User: The target is an alpha/beta superfamily hydrolase from Idiomarinaceae: MLVIFNHGKESGPWGSKIKVLAKTAEALGFSVTSVDYQGIDDPDQRVEKLTTYIEALTENFLLVGSSMGGYVATVAAAKTKSRGLFLMAPAFYLGGQANFDELTPACETQIVHGWKDDIVPVENSWRYAERTRAELHLVNDGHRLIDSLPQTNALFKRFLETLLKG

The starting design is a 65-residue minibinder: MPVLTIVYDEKGNEILEITDDGEIIKVRISEDVDLEEIVRKVFAPKSEEELKEILEKLKELAKEQ

This is the structural model for those sequences.
């Protein structure tokens, strides 16, 4: 099963968070990839790049997204057969054409959000999770989730282990 | 009711468990947890009166565990 990472607006495909999570996925026997969105500022164009990549796949996959990458991964999960969705401070309700009050991915969804986040209000993840019944993990951190990365990685490992057993 | 939201301290310990209908079913109070800050940030109370009500509810629940 392929884990597809989706980075945020001002990062690249192999930032420190993605590298840590990719190592965890590989240790569990997953294949990993990270889509490079650098040069594409529009989240809806990023969604098109991701869905085009997914359409060419011949294997099962799951999606991981951070910030704007959380927007992108969630929209793609609603349009595809994603096996899971793991989100870090997803940029919901902050712009773009997606309607997060309506779209609902069919797969298991977990969200990690720092309750001190001053870029994406934690209330936006509450709003989405309340409607979709996504599992929500609120950690003592800001938008980048750097200090809580060991905790986020532990949550991600457990999420992947659940998918292997299901 | 299933747990949908879990709130953590800086060490990764669970502080709150909240069900899918918004019921708080677990709370841990300790000296290293700023419960008022958590309530302000997570529940976003509309007034100081609402903040006090939520804090008192959490304190009572903690005694029952």
């Amino acid at each position: 099963m392929l884990v597809i990472f989706n980075h945020g607006k001002e990062s690249g495909p192999w930032g420190s968070k993605i590298k840590v999570l990719a190592k965890t996925a590989e240790a569990l026997g997953f294949s990993v990839t990270s889509v490079d969105y650098q040069g594409i500022d529009d989240p809806d164009q990023r969604v098109e790049k991701l869905t085009t990549y997914i359409e060419a796949l011949t294997e099962n996959f799951l999606l991981v997204g951070s910030s704007m990458g959380g927007y992108v991964a969630t929209v793609a999960a609603a349009k595809t057969k994603s096996r899971g969705l793991f989100l870090m401070a997803p940029a919901f309700y902050l712009g773009g054409q997606a309607n997060f009050d309506e779209l609902t991915p069919a797969c298991e969804t977990q969200i990690v959000h720092g309750w001190k986040d001053d870029i994406v209000p934690v209330e936006n993840s509450w709003r989405y999770a309340e409607r979709t019944r996504a599992e929500l993990h609120l950690v003592n951190d800001g938008h980048r989730l750097i200090d809580s990365l060991p905790q986020t990685n532990a949550l991600f490992k457990r999420f992947l282990e659940t998918l292997l057993k299901g | 009711m299933p747990v949908l939201t879990i709130v953590y301290d800086e060490k990764g310990n669970e502080i709150l468990e909240i069900t899918d209908d918004g019921e708080i079913i677990k709370v841990r109070i300790s000296e290293d947890v700023d419960l008022e800050e958590i309530v302000r940030k997570v529940f976003a109370p509309k007034s100081e009166e609402e903040l006090k009500e939520i804090l008192e509810k959490l304190k009572e629940l903690a005694k029952e565990q």

Where do they meet?

Model: The binder's first strand pairs with a target strand through backbone hydrogen bonds to Leu136 and Leu138. Its second strand reaches the target's Trp126 and Arg133, and its first helix rests against Trp115. Here, every residue numbered above 65 is the target's, and the rest are the binder's. All structures and outcomes are predictions, untested by experiment.

User: What does tyrosine in place of Glu10 do in the first round?

Model: It brings a predicted loss, so the start remains the incumbent, the best design so far. Both side chains lie against Asn140 from this loop position, leaving the loss unexplained.

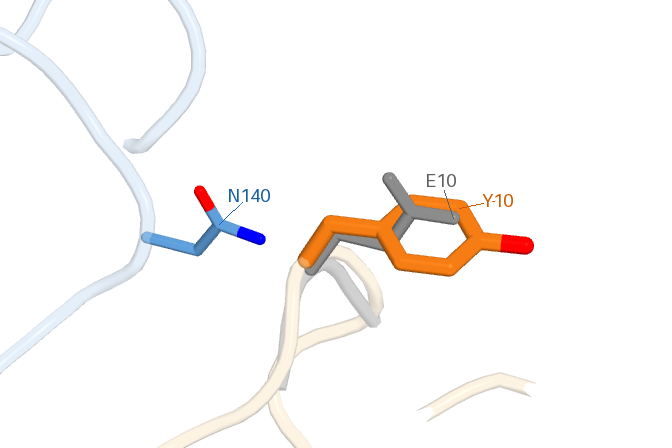
Tyrosine in place of Glu10 near Asn140, with the old side chain gray, the new one orange and the target blue. Dashes in these pictures mark polar contacts in a single prediction; some don't hold up in repeat predictions, and the text doesn't count them.

User: And tryptophan in place of Leu4, on the first strand?

Model: The prediction is about level, and Leu4 stays. The side chain trades Arg133 for Glu135, and new hydrogen bonds appear elsewhere. The backbone bond to Leu136 survives, which may be what matters here.

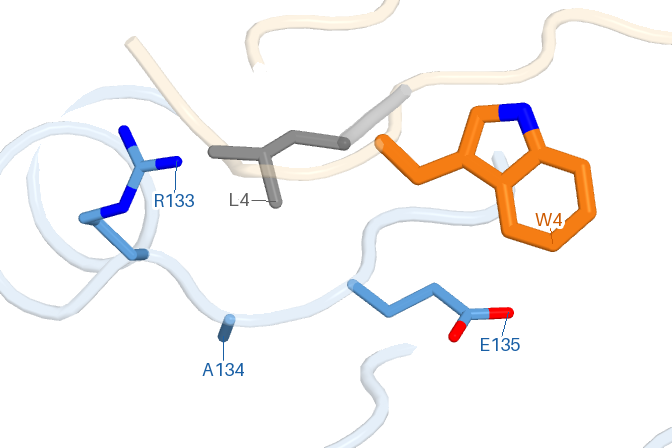
Tryptophan in place of Leu4, beside the target's Arg133 and Glu135.

User: How about isoleucine in place of Val7?

Model: Neither a gain nor a loss is predicted, so valine remains. The larger strand residue keeps Leu138 and also reaches Trp115, with no evident benefit.

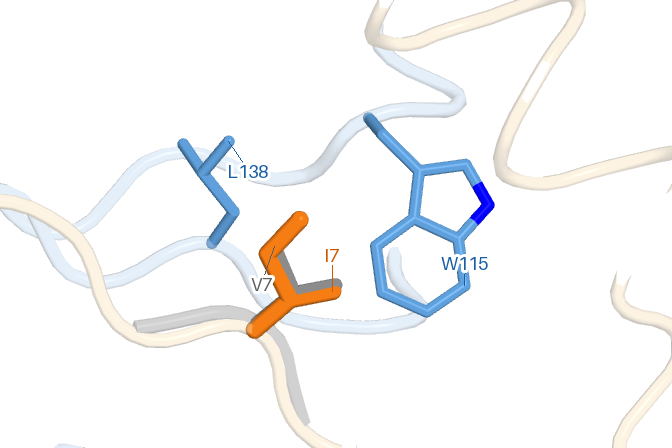
Isoleucine in place of Val7, with the target's Trp115 and Leu138.

User: What comes of tyrosine in place of Thr5?

Model: A predicted loss, and the change is dropped. From the first strand, threonine touches Trp126, Leu136 and Leu138, whereas tyrosine misses Leu138. Its long ring probably fits this hydrophobic patch poorly.

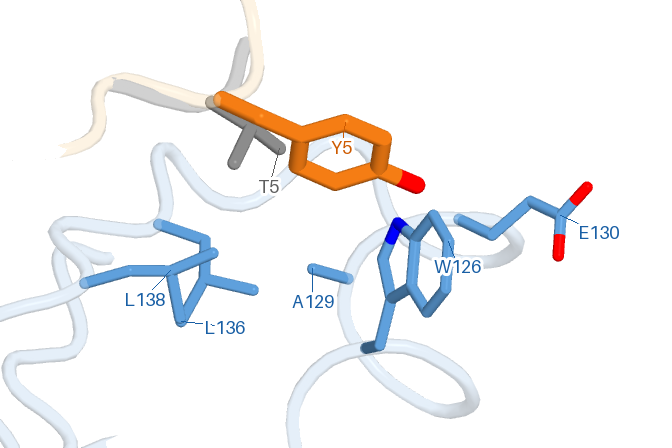
Tyrosine in place of Thr5, among the target's Trp126, Leu136 and Leu138.

User: And lysine in place of Ile18, on the second strand?

Model: That is also a predicted loss. Isoleucine rests on Trp126, but lysine only grazes it, and the binder's Thr5 and Val42 lose that ring too. A charged side chain seems to unsettle the nonpolar cluster, and Ile18 stays.

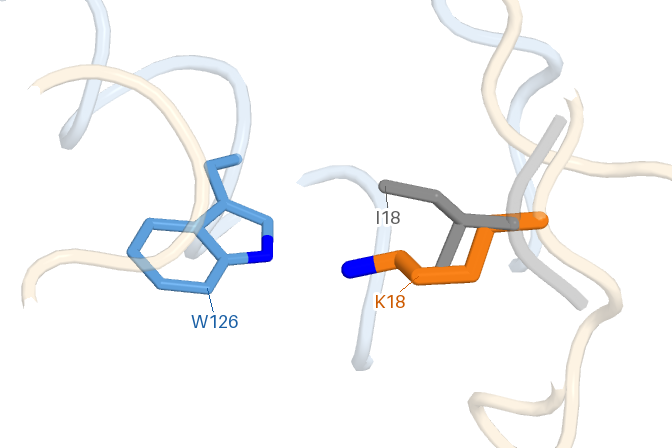
Lysine in place of Ile18, near the target's Trp126.

User: What about arginine in place of Pro2?

Model: This round yields a predicted gain and a new incumbent. Proline, early in the first strand, hardly reaches Arg133. Arginine lies against it despite their like charges, hydrogen-bonds to its backbone and forms a salt bridge with Glu108. Elsewhere, Tyr8 gains a backbone hydrogen bond to Trp115, Phe43 meets Trp126 and Ala44 meets Glu123, while Ile38 leaves Trp115. The gain could reflect these contacts or the removal of proline, which suits strands poorly.

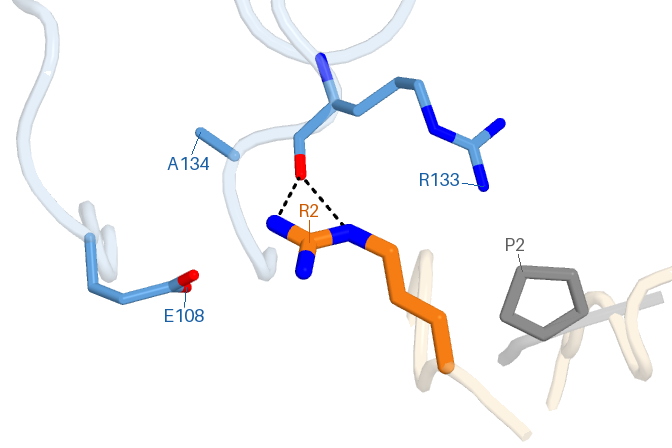
Arginine in place of Pro2, with the target's Glu108 and Arg133.

User: How does tryptophan in place of Asp20 fare?

Model: It shows a predicted loss, so Asp20 is kept on the second strand. Tryptophan touches Trp126 and Glu130 but gives up aspartate's salt bridge to Arg133, and Arg2 loses Arg133 as well. The new packing apparently cannot replace those interactions.

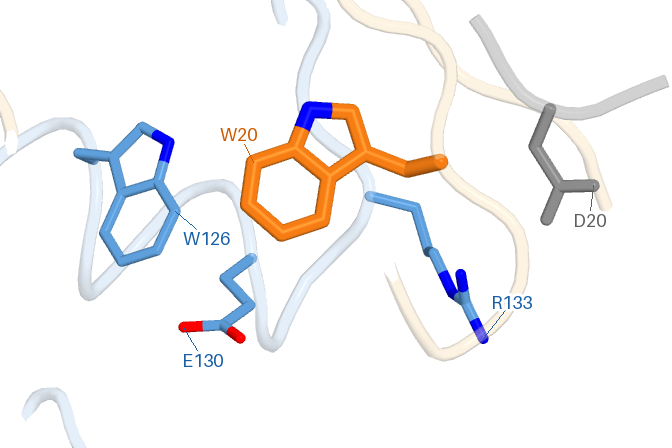
Tryptophan in place of Asp20 near the target's Trp126, Glu130 and Arg133, with the old binder laid onto the new pose.

User: And isoleucine in place of Thr5?

Model: A predicted gain, carried forward alongside Arg2. The neighbours are still Trp126, Leu136 and Leu138. Isoleucine branches close to the backbone, as threonine does, but is wholly nonpolar, which likely suits them better.

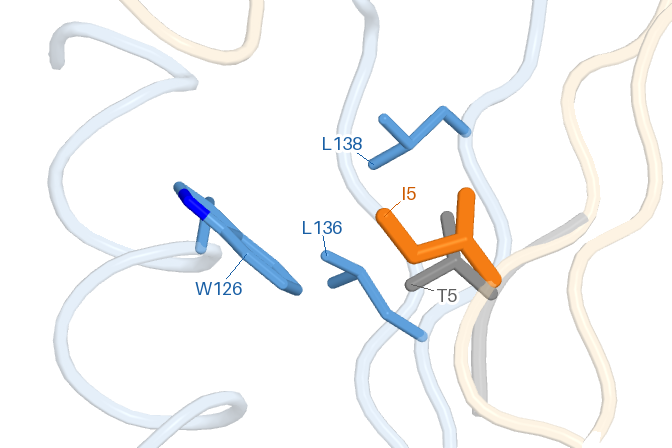
Isoleucine in place of Thr5, among the target's Trp126, Leu136 and Leu138.

User: What happens with asparagine in place of Tyr8?

Model: The predicted loss is large. Tyrosine, on the first strand, lies against His137, Val139 and Gln151 and hydrogen-bonds to His137. Asparagine bonds only to Leu138's backbone, and the link to Trp115 also goes. New hydrogen bonds from Glu10 do not appear to compensate.

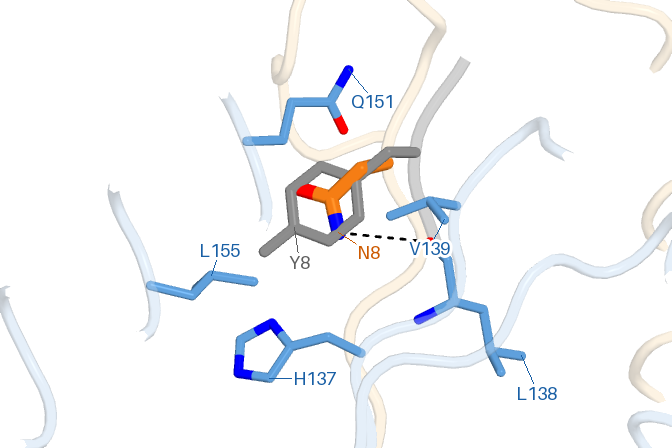
Asparagine in place of Tyr8, with the target's His137, Leu138, Val139 and Gln151.

User: And serine in place of Tyr8?

Model: Again a large predicted loss, so tyrosine stays. Serine hydrogen-bonds to Gln151, and its backbone pairs with Leu138 and Asn140, but the ring's packing is gone. Both rounds suggest that small polar residues cannot stand in for that broad surface.

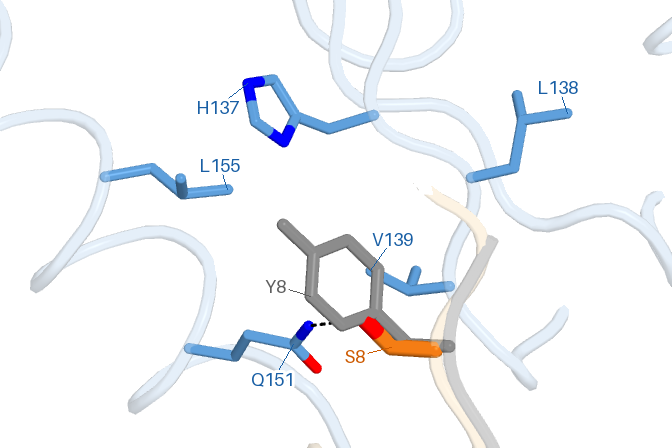
Serine in place of Tyr8, with the target's His137, Leu138, Val139 and Gln151.

User: What does glutamate in place of Arg2 do?

Model: It leaves the prediction essentially unchanged, and the incumbent stands. A salt bridge to Arg133 replaces arginine's packing and hydrogen bond there, while Ile5 slips off Trp126. Either charge seems acceptable.

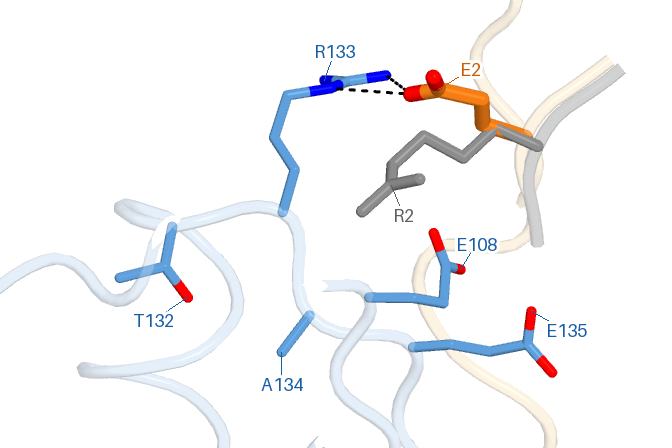
Glutamate in place of Arg2, near the target's Glu108 and Arg133.

User: And lysine in place of Arg2?

Model: Another predicted tie, so Arg2 remains. Lysine keeps the packing and hydrogen bond with Arg133, though Ile5 again loses Trp126. Since all three residues perform alike, the earlier gain probably owes more to replacing proline than to any particular charge.

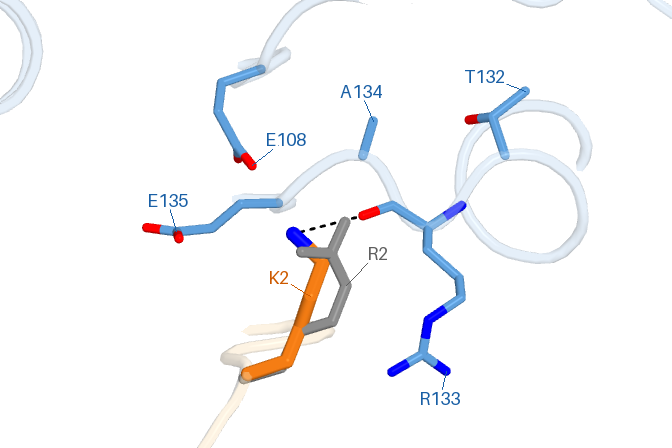
Lysine in place of Arg2, near the target's Glu108 and Arg133.

User: How about serine in place of Ile5?

Model: A large predicted loss follows, and isoleucine is retained. The binder adopts a different pose, with serine hydrogen-bonding to His137 and no longer covering Trp126, Leu136 and Leu138. Taken with threonine and tyrosine, this suggests the patch needs a medium-sized, branched, nonpolar side chain.

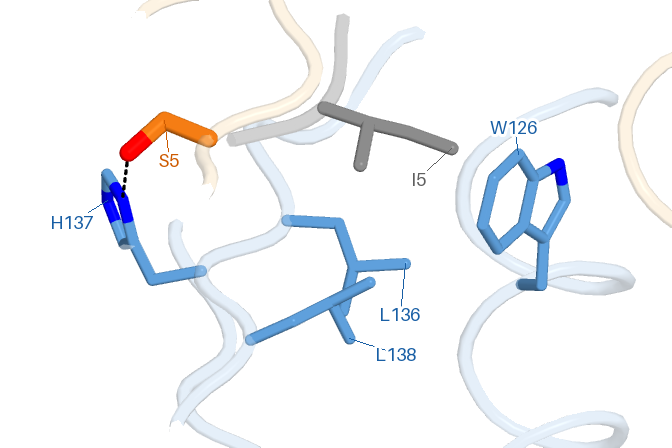
Serine in place of Ile5, with the target's Trp126, Leu136, His137 and Leu138.

User: And phenylalanine in place of Glu10?

Model: The prediction holds roughly steady, and Glu10 stays. Glutamate lies against Asn140, which phenylalanine merely brushes. The contacts do not show why this ring is tolerated when tyrosine, in an earlier incumbent, is not.

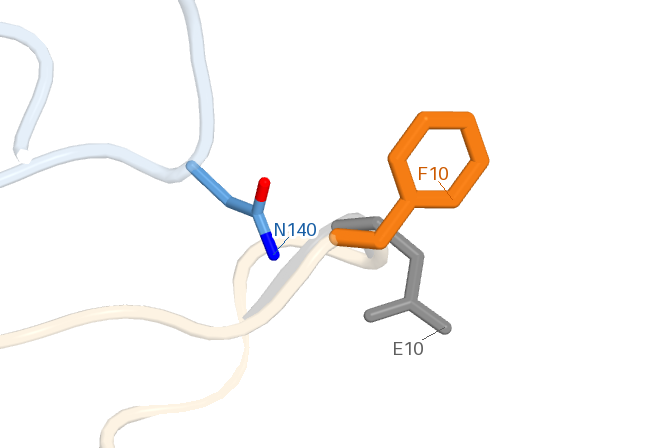
Phenylalanine in place of Glu10, beside the target's Asn140.

User: What about arginine in place of Val3?

Model: That change gives a large predicted loss and is set aside. Valine sits against Glu135, whereas arginine contacts Glu130 and Arg133, hydrogen-bonding to Glu130's backbone. Leu4 takes over Glu135 and Arg2 loses Arg133, suggesting that this end of the strand shifts.

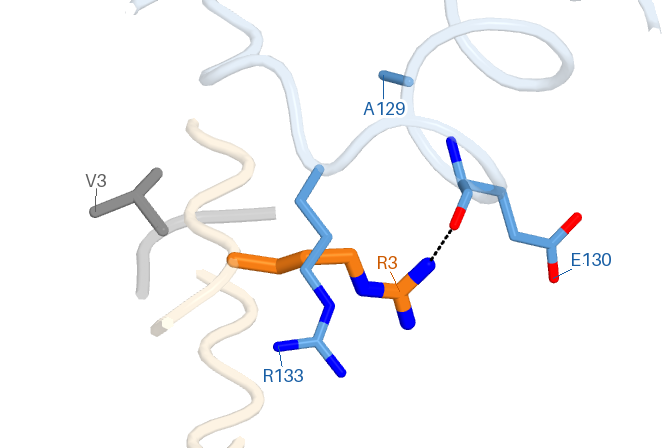
Arginine in place of Val3 near the target's Glu130 and Arg133, with the old binder laid onto the new pose.

User: And methionine in place of Val3?

Model: Here too the predicted loss is large, and valine stays. Methionine also moves to Glu130 and Arg133, with the same effects on Leu4 and Arg2. It is uncharged, so the shared problem is more likely a long, flexible side chain replacing a compact one that favors strands.

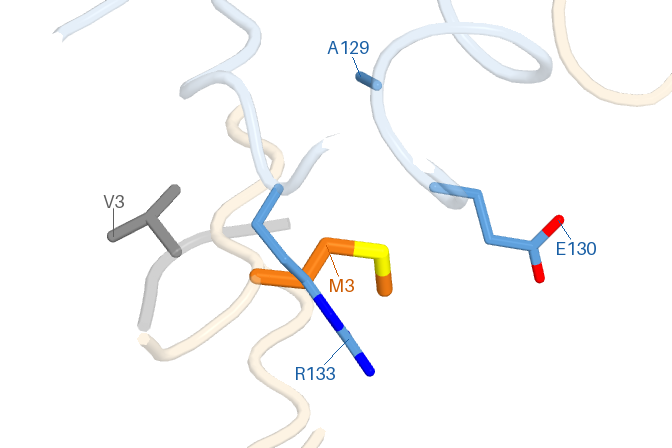
Methionine in place of Val3 near the target's Glu130 and Arg133, with the old binder laid onto the new pose.

User: Which design comes out best overall?

Model: The one with arginine in place of Pro2 and isoleucine in place of Thr5. It shows a large predicted gain over the start, and its interface is modelled with confidence: MRVLIIVYDEKGNEILEITDDGEIIKVRISEDVDLEEIVRKVFAPKSEEELKEILEKLKELAKEQ

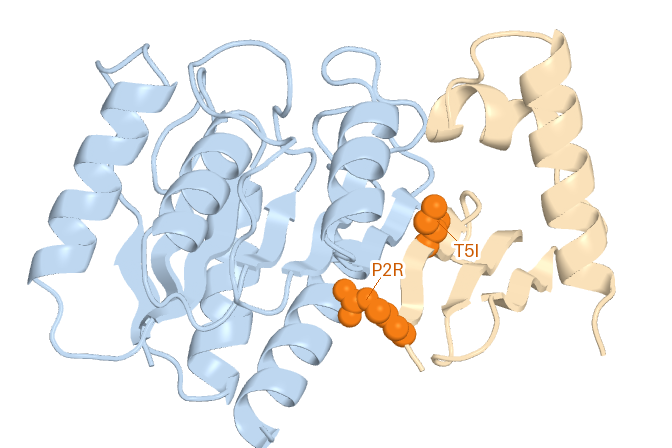
The whole complex, with the target pale blue, the binder pale orange and the binder's Arg2 and Ile5 side chains as orange spheres.

User: So what does this target want from a binder?

Model: The predictions favor a strand paired with the target's Leu136 and Leu138, carrying compact valine at position 3 against Glu135, branched nonpolar isoleucine at 5 against Trp126 and both leucines, and tyrosine at 8 across His137, Val139 and Gln151. On the second strand, they favor hydrophobic Ile18 by Trp126 and acidic Asp20 opposite Arg133.

Position 2 accepts long side chains of either charge, and extra bulk at 4 or 7 makes little predicted difference. The predictions argue against proline at 2, long flexible residues at 3, serine or tyrosine at 5, small polar residues at 8, tyrosine at 10, lysine at 18 and tryptophan at 20.